Substitutions in a minibinder against GINS protein PSF1

The target was the DNA replication complex GINS protein PSF1 from Dimargaritaceae, possibly a single domain of it.

Target sequence: MLGDSAYKLALETKRTQAHLPMYNEALVHHLCRETRHIMGELETLLQSLETIRDEPDADTRSVAAQLAVKHATVKRNKRCLLAYQAQRLRFLQNVFWQVGGVPEEIKPQLSPAELDFFSGYALAVNTYKAPFIDLDLTVSDLPPKDLYIEVRVLQDCGEVQLENGSLLLSKNSQHHVKRTDVDHLVSRGLLQHIDG

Starting binder: STDEEASELIDQLMEFVENIDEDSPDAPAQLKQAQDAFDAMEPDALKNPKLFRKLVRLERALFDTMVDVGSLLLAMLQ

Here is the predicted structure of the unmutated complex.
């Protein structure tokens, strides 16, 4: 019973490895509510500890044990939620990589956040690369990171010719590009170099 | 003194997290930055329960933001 939502979500994560089931919004919502409740219990216990720690014979060891268990539960619930969403993202990225888009037949299985993410995904593939290391690794026989940089487009530049071909530079897009191809655009304030 | 420095850092991170524009393309990177700074903190609840309680409030704000930013992007930060 305790931690039941996280266990159920871990089972859903395993199912996602083979095919994409419908996003379990109810279970995710319940896990989030449970986790916020436990965080509230942590605050209450800490306030209690602030009150009793200076008292003679205070049972601070029991309170500390309860804090440790509850905080570990928060960390586990957060990890389970992230693992569930990461596995679904990995599945969807593989589908997008293979097909070039999200097939209409699987859209009903996606959460609103998943739909929003992938409705902009084609636009973001060239522009918003910082959180998508797997995509960069998938396409890269590329040289070490120092030769290539991550840049954000600060203003629409249209299609720009680079050494390896043309690239569409849309405002707020992020690109992994050769430093020497874009140094002049960065110095002109059209692109912003992102560390990392 | 060290606890005061940690408390000020938590206050700064809390303000930073509260000001993340969840619709901005920068939000996932900003959230990762804040999460990394949070993960580096190691407070002792028995030594300073007030400081640890501030940390739990920051953890709640980070969790709420993770959910709101569209947690798919945050999965890539693991």
């Amino acid at each position: 019973m305790l931690g039941d939502s996280a266990y159920k979500l871990a089972l859903e994560t395993k199912r996602t490895q083979a095919h994409l089931p419908m996003y379990n919004e109810a279970l995710v919502h319940h896990l989030c509510r449970e986790t916020r409740h436990i965080m509230g219990e942590l605050e209450t216990l800490l306030q209690s500890l602030e009150t009793i720690r200076d008292e003679p014979d205070a049972d601070t060891r029991s309170v500390a044990a309860q804090l440790a268990v509850k905080h570990a539960t928060v960390k586990r619930n957060k990890r389970c939620l992230l693992a569930y969403q990461a596995q679904r993202l990995r599945f969807l990225q593989n589908v997008f990589w293979q097909v070039g888009g999200v097939p209409e037949e699987i859209k009903p299985q996606l959460s609103p956040a998943e739909l929003d993410f992938f409705s902009g995904y084609a636009l973001a593939v060239n522009t918003y690369k910082a959180p998508f290391i797997d995509l960069d690794l998938t396409v890269s026989d590329l040289p070490p990171k120092d030769l290539y940089i991550e840049v954000r487009v600060l203003q629409d530049c249209g299609e720009v010719q680079l050494e390896n071909g043309s690239l569409l530079l849309s405002k707020n897009s992020q690109h992994h590009v050769k430093r020497t191809d874009v140094d002049h655009l960065v110095s002109r304030g059209l692109l912003q170099h992102i560390d990392g | 003194s060290t606890d005061e420095e940690a408390s000020e850092l938590i206050d700064q991170l809390m303000e930073f997290v509260e000001n993340i524009d969840e619709d901005s393309p920068d939000a996932p990177a900003q959230l990762k930055q804040a999460q990394d700074a949070f993960d580096a903190m190691e407070p002792d609840a028995l030594k300073n329960p007030k400081l640890f309680r501030k940390l739990v409030r920051l953890e709640r704000a980070l969790f709420d933001t993770m959910v709101d930013v569209g947690s798919l992007l945050l999965a890539m930060l693991q």

All structures and changes in binding described here were computed, and none was confirmed by measurement.

Step 1. V56A/D64Q was strongly disfavored by the calculation. On binder helix 3, Val56 had rested against target Leu42 and Asp64 had formed a salt bridge with target Arg36. The variant had no reliable pose. Losing hydrophobic bulk and losing the charge were both plausible causes, and the starting design remained the running best.

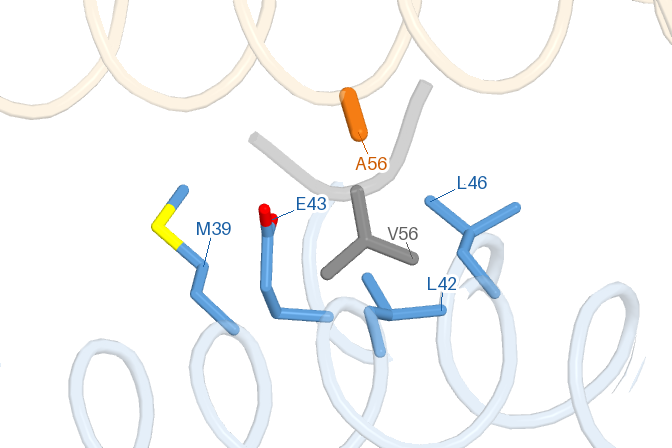
V56A near target Met39, Leu42, Glu43 and Leu46, with the old side chain gray, the new one orange and target residues blue. Each close-up shows one of several predicted models, with close polar atoms joined by dashes; some don't hold up in repeat predictions, and the text doesn't count them.

Step 2. With E59N/G70I, predicted affinity decreased sharply. Binder Glu59, on helix 3, had hydrogen-bonded to target His71; asparagine lay against that ring and bonded to target Lys78 instead. Replacing the binder's loop glycine with isoleucine added only glancing contact with target Leu81 and Gln85. The pose shifted, perhaps because the loop needed glycine's flexibility, though the lost charge could also have mattered.

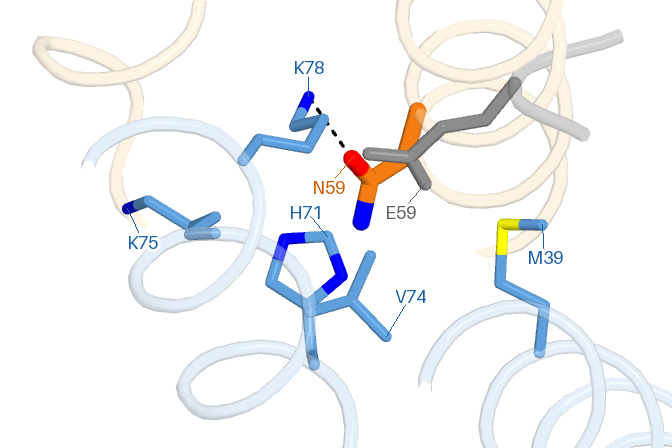
E59N with target Met39, His71, Val74, Lys75 and Lys78.

Step 3. M66I scored below the running best. Methionine on binder helix 3 had packed against target Lys78 and Leu82, whereas isoleucine held no lasting contact. The shorter, branched side chain probably lacked the reach for this patch.

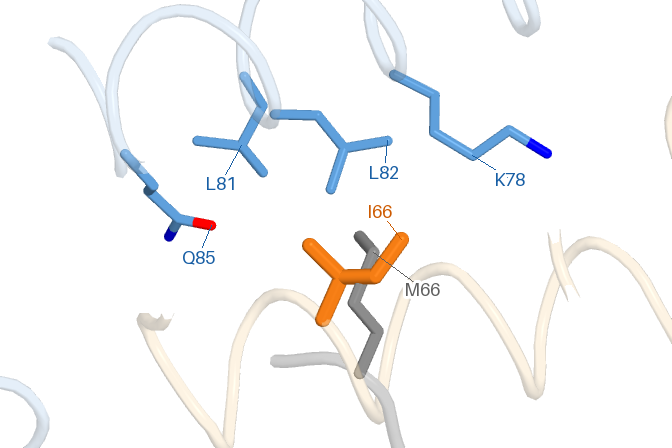
M66I beside target Lys78, Leu81, Leu82 and Gln85.

Step 4. V69L was predicted to be beneficial and entered the running best. Neither residue at this position, the end of binder helix 3, touched the target consistently, so contacts did not explain the gain. Leucine's greater helix propensity may have contributed.

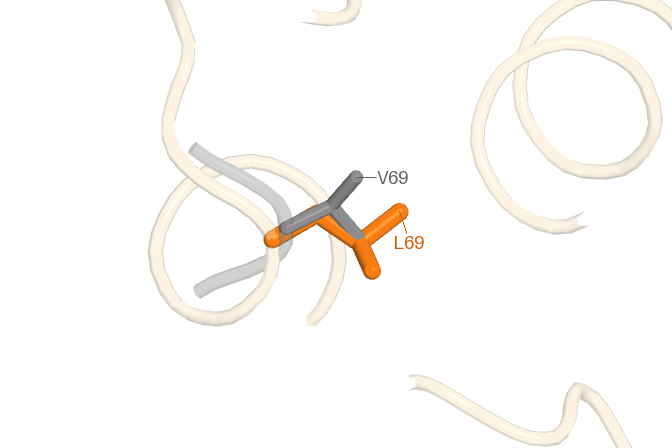
V69L, with no target residue close enough to be drawn.

Step 5. L46V/E59Q scored far below the running best. Binder loop residue Leu46 had touched target Leu49, Thr60 and Ala64, but valine reached only Ala64. Binder Gln59 preserved the hydrogen bond to target His71 and added packing on Val74. Reduced loop contact or removal of an acid near the target's lysines could have accounted for the drop.

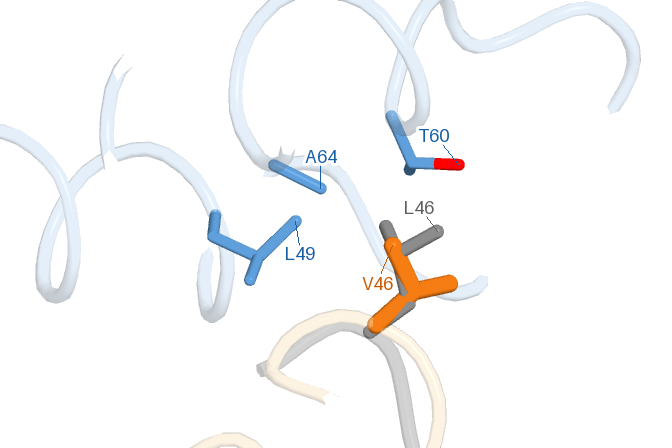
L46V with target Leu49, Thr60 and Ala64.

Step 6. The calculation favored R53L/L73Y, and both substitutions were carried forward. On binder helix 3, Leu53 gave up arginine's salt bridge to target Glu50, kept the packing on target Leu46 and Gln47, and added Glu43. On helix 4, Leu73 had grazed target Phe117, while tyrosine made no stable contact. The pose shifted: binder Leu46 moved onto target His71, and binder Glu42 gained a hydrogen bond to His71 and a salt bridge to target Lys75. This rearrangement may have supplied the benefit, but neither substitution was tested alone.

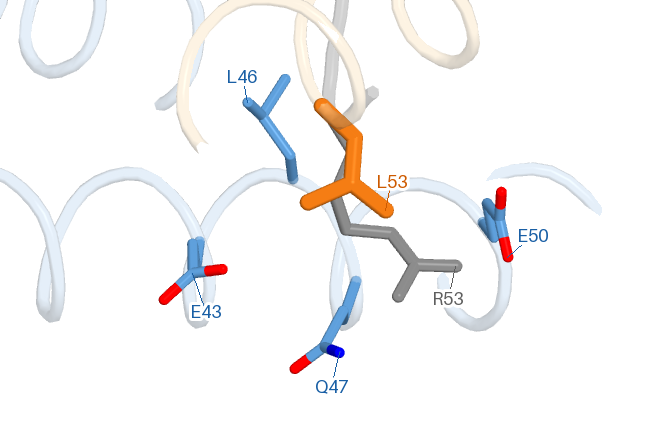
R53L against target Glu43, Leu46, Gln47 and Glu50.

Step 7. L72I/A75V was expected to hurt binding. Both helix 4 positions of the binder had touched target Phe117. Ile72 added target Ala113 and Glu114, while Val75 moved to Gln85, Ala86 and Leu89. Despite this wider coverage, binder Glu42 lost its polar contacts, suggesting that the β-branched residues seated the binder less well.

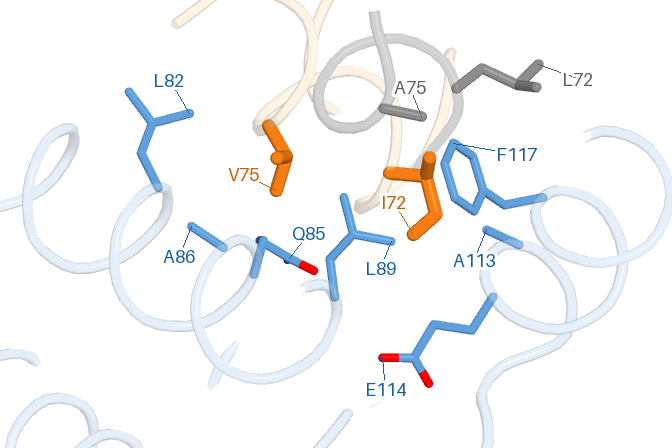
A75V and L72I near target Leu82, Gln85, Ala86, Leu89, Ala113, Glu114 and Phe117, with the old binder laid onto the new pose.

Step 8. L53F/V56I was predicted to be neutral and was not retained. Binder Phe53 covered the same target residues as leucine, and Ile56 added target Glu43 to valine's contacts with Met39 and Leu42. This stretch of helix 3 apparently had room for extra bulk but little use for it.

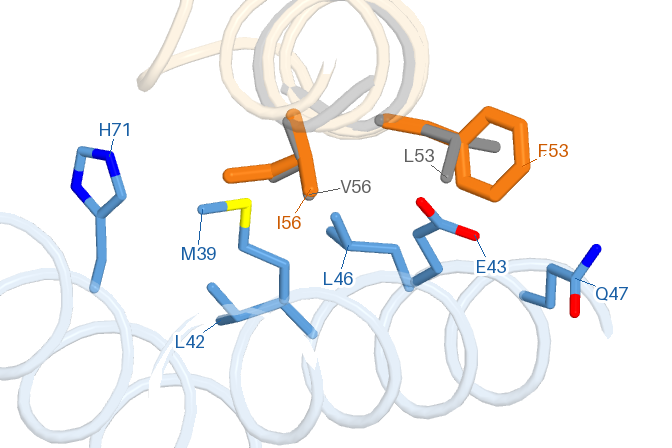
V56I and L53F with target Met39, Leu42, Glu43, Leu46, Gln47 and His71.

Step 9. Predicted affinity increased with A45L/S71P, which became the running best. Binder loop position 45 had no persistent target contact before or after. At the start of binder helix 4, Ser71 had touched target Phe117, and proline extended this to Ala113 and Glu114. Proline suits a helix's first turn and offers a nonpolar ring for packing, although an indirect effect of Leu45 could not be excluded.

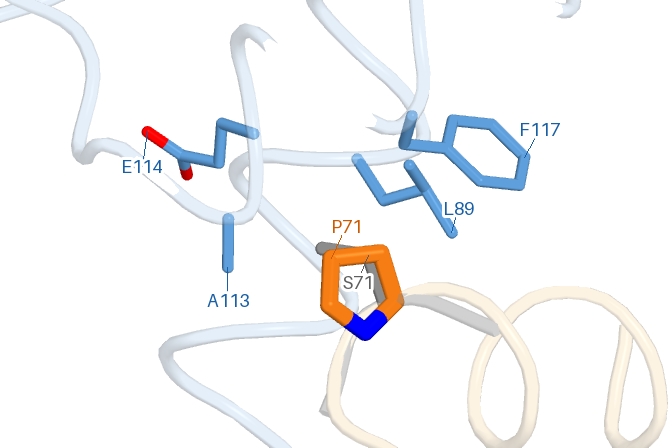
S71P with target Leu89, Ala113, Glu114 and Phe117.

Step 10. L46F/F52R was predicted to be deleterious. Phenylalanine in the binder loop kept leucine's contact with target His71. On binder helix 3, Phe52 had packed against target Leu46, Leu67 and His71, but arginine retained only Leu46, and nearby contacts also disappeared. Placing a charge in this largely nonpolar patch seemed the likelier cause.

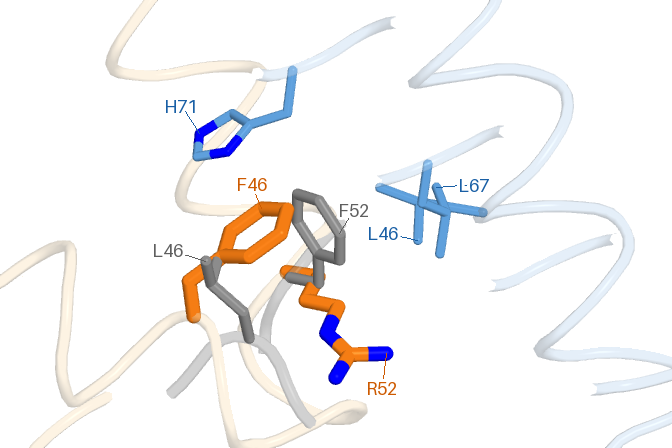
F52R and L46F facing target Leu46, Leu67 and His71.

Step 11. E42Q/P71K brought a large decrease in predicted affinity. On binder helix 2, Gln42 lost glutamate's bonds to target His71 and Lys75. Binder Lys71 lost proline's packing on target Ala113, Glu114 and Phe117, and the pose shifted. With both ends of the interface disturbed, the cost could not be assigned to either substitution.

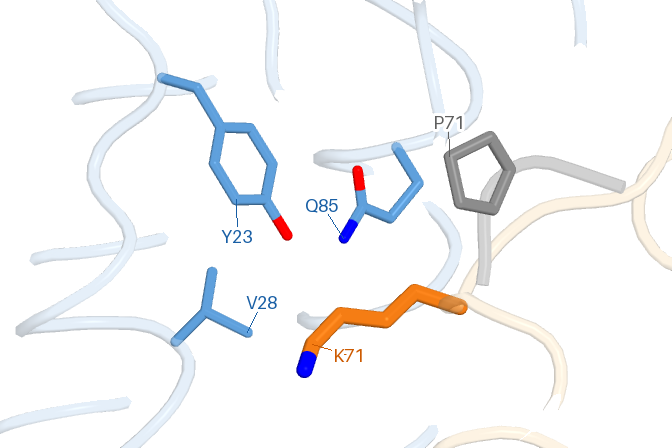
P71K near target Tyr23, Val28 and Gln85, with the old binder laid onto the new pose.

Step 12. E42D/L72W scored about level with the running best and was set aside. The shorter binder Asp42 no longer reached target His71 or Lys75, while binder Trp72 stayed on target Phe117 and added Asp116. Either the Glu42 bonds were dispensable, or other changes offset their loss, including a new hydrogen bond from binder Glu59 to target His71.

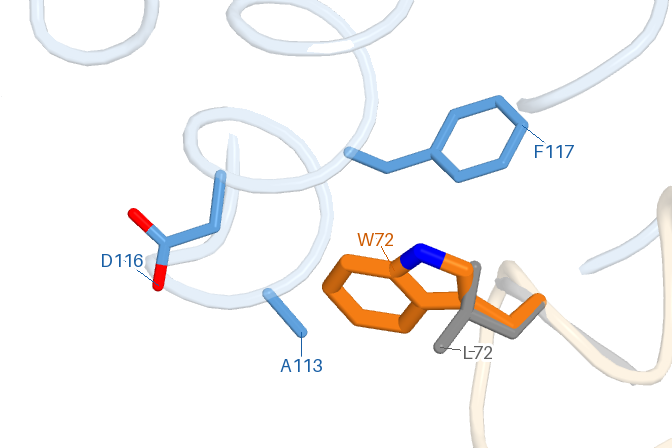
L72W beside target Ala113, Asp116 and Phe117.

Step 13. L53A left predicted affinity essentially unchanged, so leucine stayed. Binder Ala53 kept contact with target Leu46 but lost Glu43 and Gln47, and binder Val56 picked up Glu43. Leucine's extra packing therefore seemed an unlikely explanation for the gain in step 6.

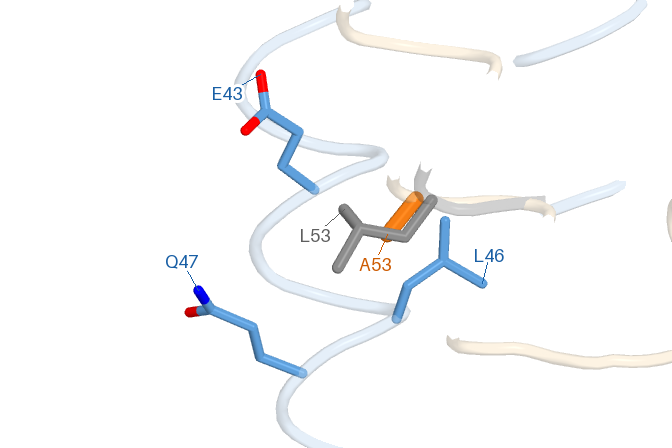
L53A with target Glu43, Leu46 and Gln47.

Step 14. The calculation strongly disfavored F63L/D64E. Phe63, on binder helix 3, had spanned target Cys32, Thr35, Arg36, Met39, Lys78 and Leu81; leucine reached only the last two. Binder Glu64 preserved the salt bridge to target Arg36. Loss of the broad aromatic ring was thus the more probable cause, and binder Gln35 and Glu42 also lost their polar contacts.

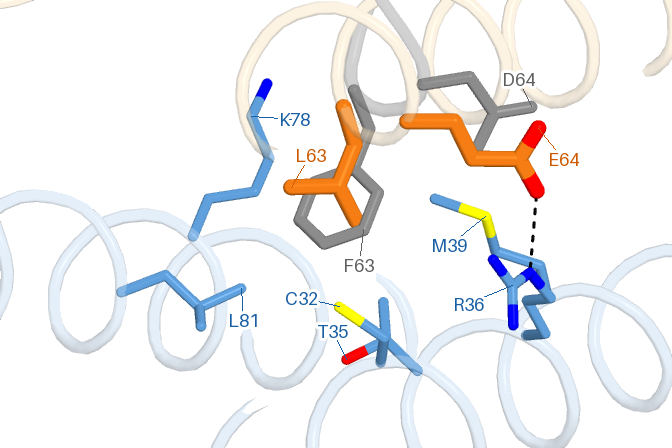
F63L and D64E among target Cys32, Thr35, Arg36, Met39, Lys78 and Leu81.

Step 15. V56L was expected neither to help nor to hurt, and valine was kept. Like isoleucine earlier, binder Leu56 held target Met39 and Leu42 and added Glu43. Valine appeared sufficient to cover this hydrophobic spot.

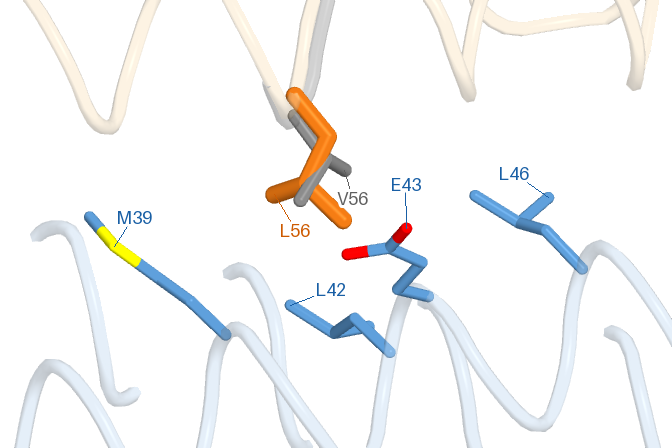
V56L against target Met39, Leu42, Glu43 and Leu46.

Step 16. The predicted effect of E42D/L53N was neutral, and the running best stood. Binder Asp42 again lacked the bonds to target His71 and Lys75, and Asn53, like alanine, touched only target Leu46. This suggested that position 53 tolerated a polar residue and that the Glu42 bonds were not essential, at least with the negative charge preserved.

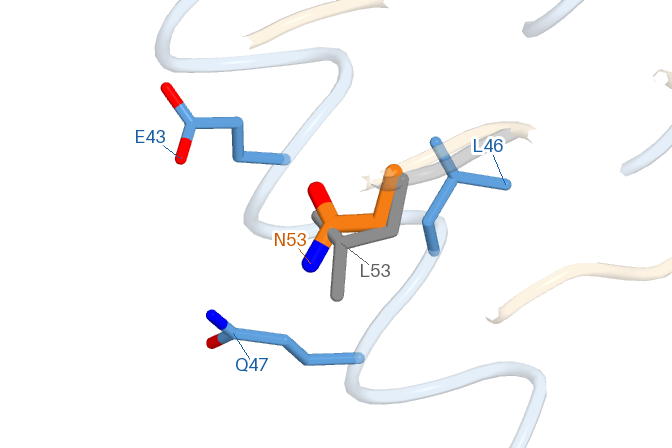
L53N with target Glu43, Leu46 and Gln47.

Step 17. L46Q/L74F scored about the same as the running best and was not adopted. Binder Gln46 only brushed target His71, where leucine had packed, and Phe74 on helix 4 kept leucine's contacts with target Leu82 and Gln85. In this pose both positions seemed tolerant, although opposing effects could have cancelled.

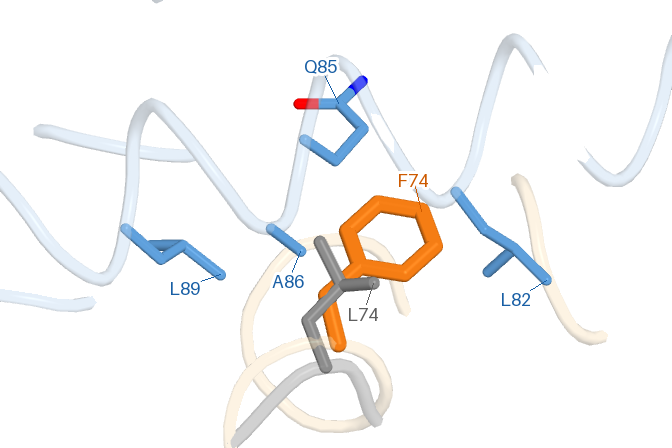
L74F near target Leu82, Gln85, Ala86 and Leu89.

Step 18. E42Q/M66K was predicted to be strongly deleterious. Binder Gln42 again lost the bonds to target His71 and Lys75. Binder Lys66 replaced methionine's packing on target Lys78 and Leu82 with a positive charge close to Lys78, and binder Gln35 lost its hydrogen bond to that lysine. Repulsion was a likely contributor, but both variants carrying E42Q fared badly, so the missing acid may have shared the blame.

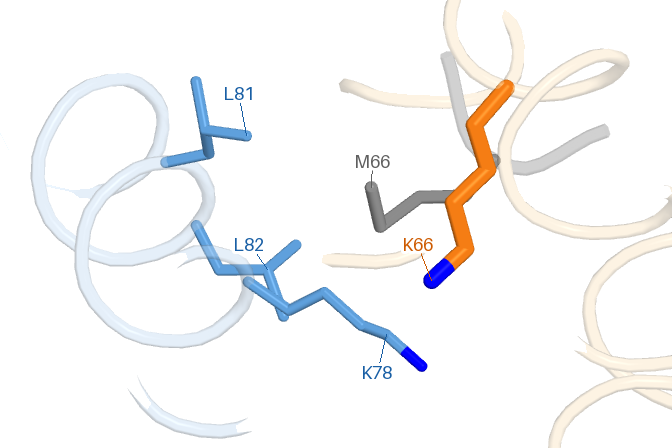
M66K beside target Lys78, Leu81 and Leu82.

The best design overall came from step 9 and carried A45L/R53L/V69L/S71P/L73Y. It scored far above the starting binder, with a confidently predicted interface.

Final binder: STDEEASELIDQLMEFVENIDEDSPDAPAQLKQAQDAFDAMEPDLLKNPKLFLKLVRLERALFDTMVDLGPLYLAMLQ

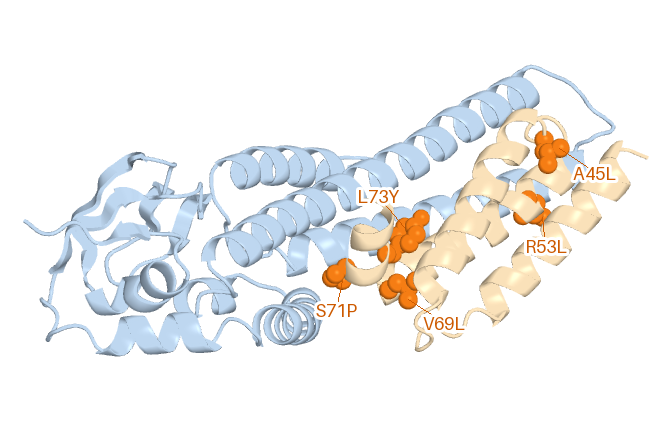
The whole final complex, with the target pale blue, the binder pale orange and side chains differing from the start as orange spheres.

The predictions favored a binder whose helix 3 laid hydrophobic side chains along the target: aromatic Phe52 against target Leu46, Leu67 and His71; valine or a larger aliphatic residue at 56 against Met39 and Leu42; aromatic Phe63 between Met39 and Leu81; and long, unbranched Met66 over Lys78 and Leu82. They also favored proline at the start of helix 4, facing target Phe117. Binder position 53 accepted varied uncharged residues.

Around this core, the favored designs kept acids at binder positions 42, 59 and 64, facing target Lys75 and Arg36, although their individual contributions were not isolated. The calculations argued against shrinking binder residue 63, shortening 66, replacing Gly70 with a bulky residue, β-branching at 72 and 75 together, and positive charges at 52, 66 or 71. Apart from M66I, these cautions rested on paired substitutions and remained inferences.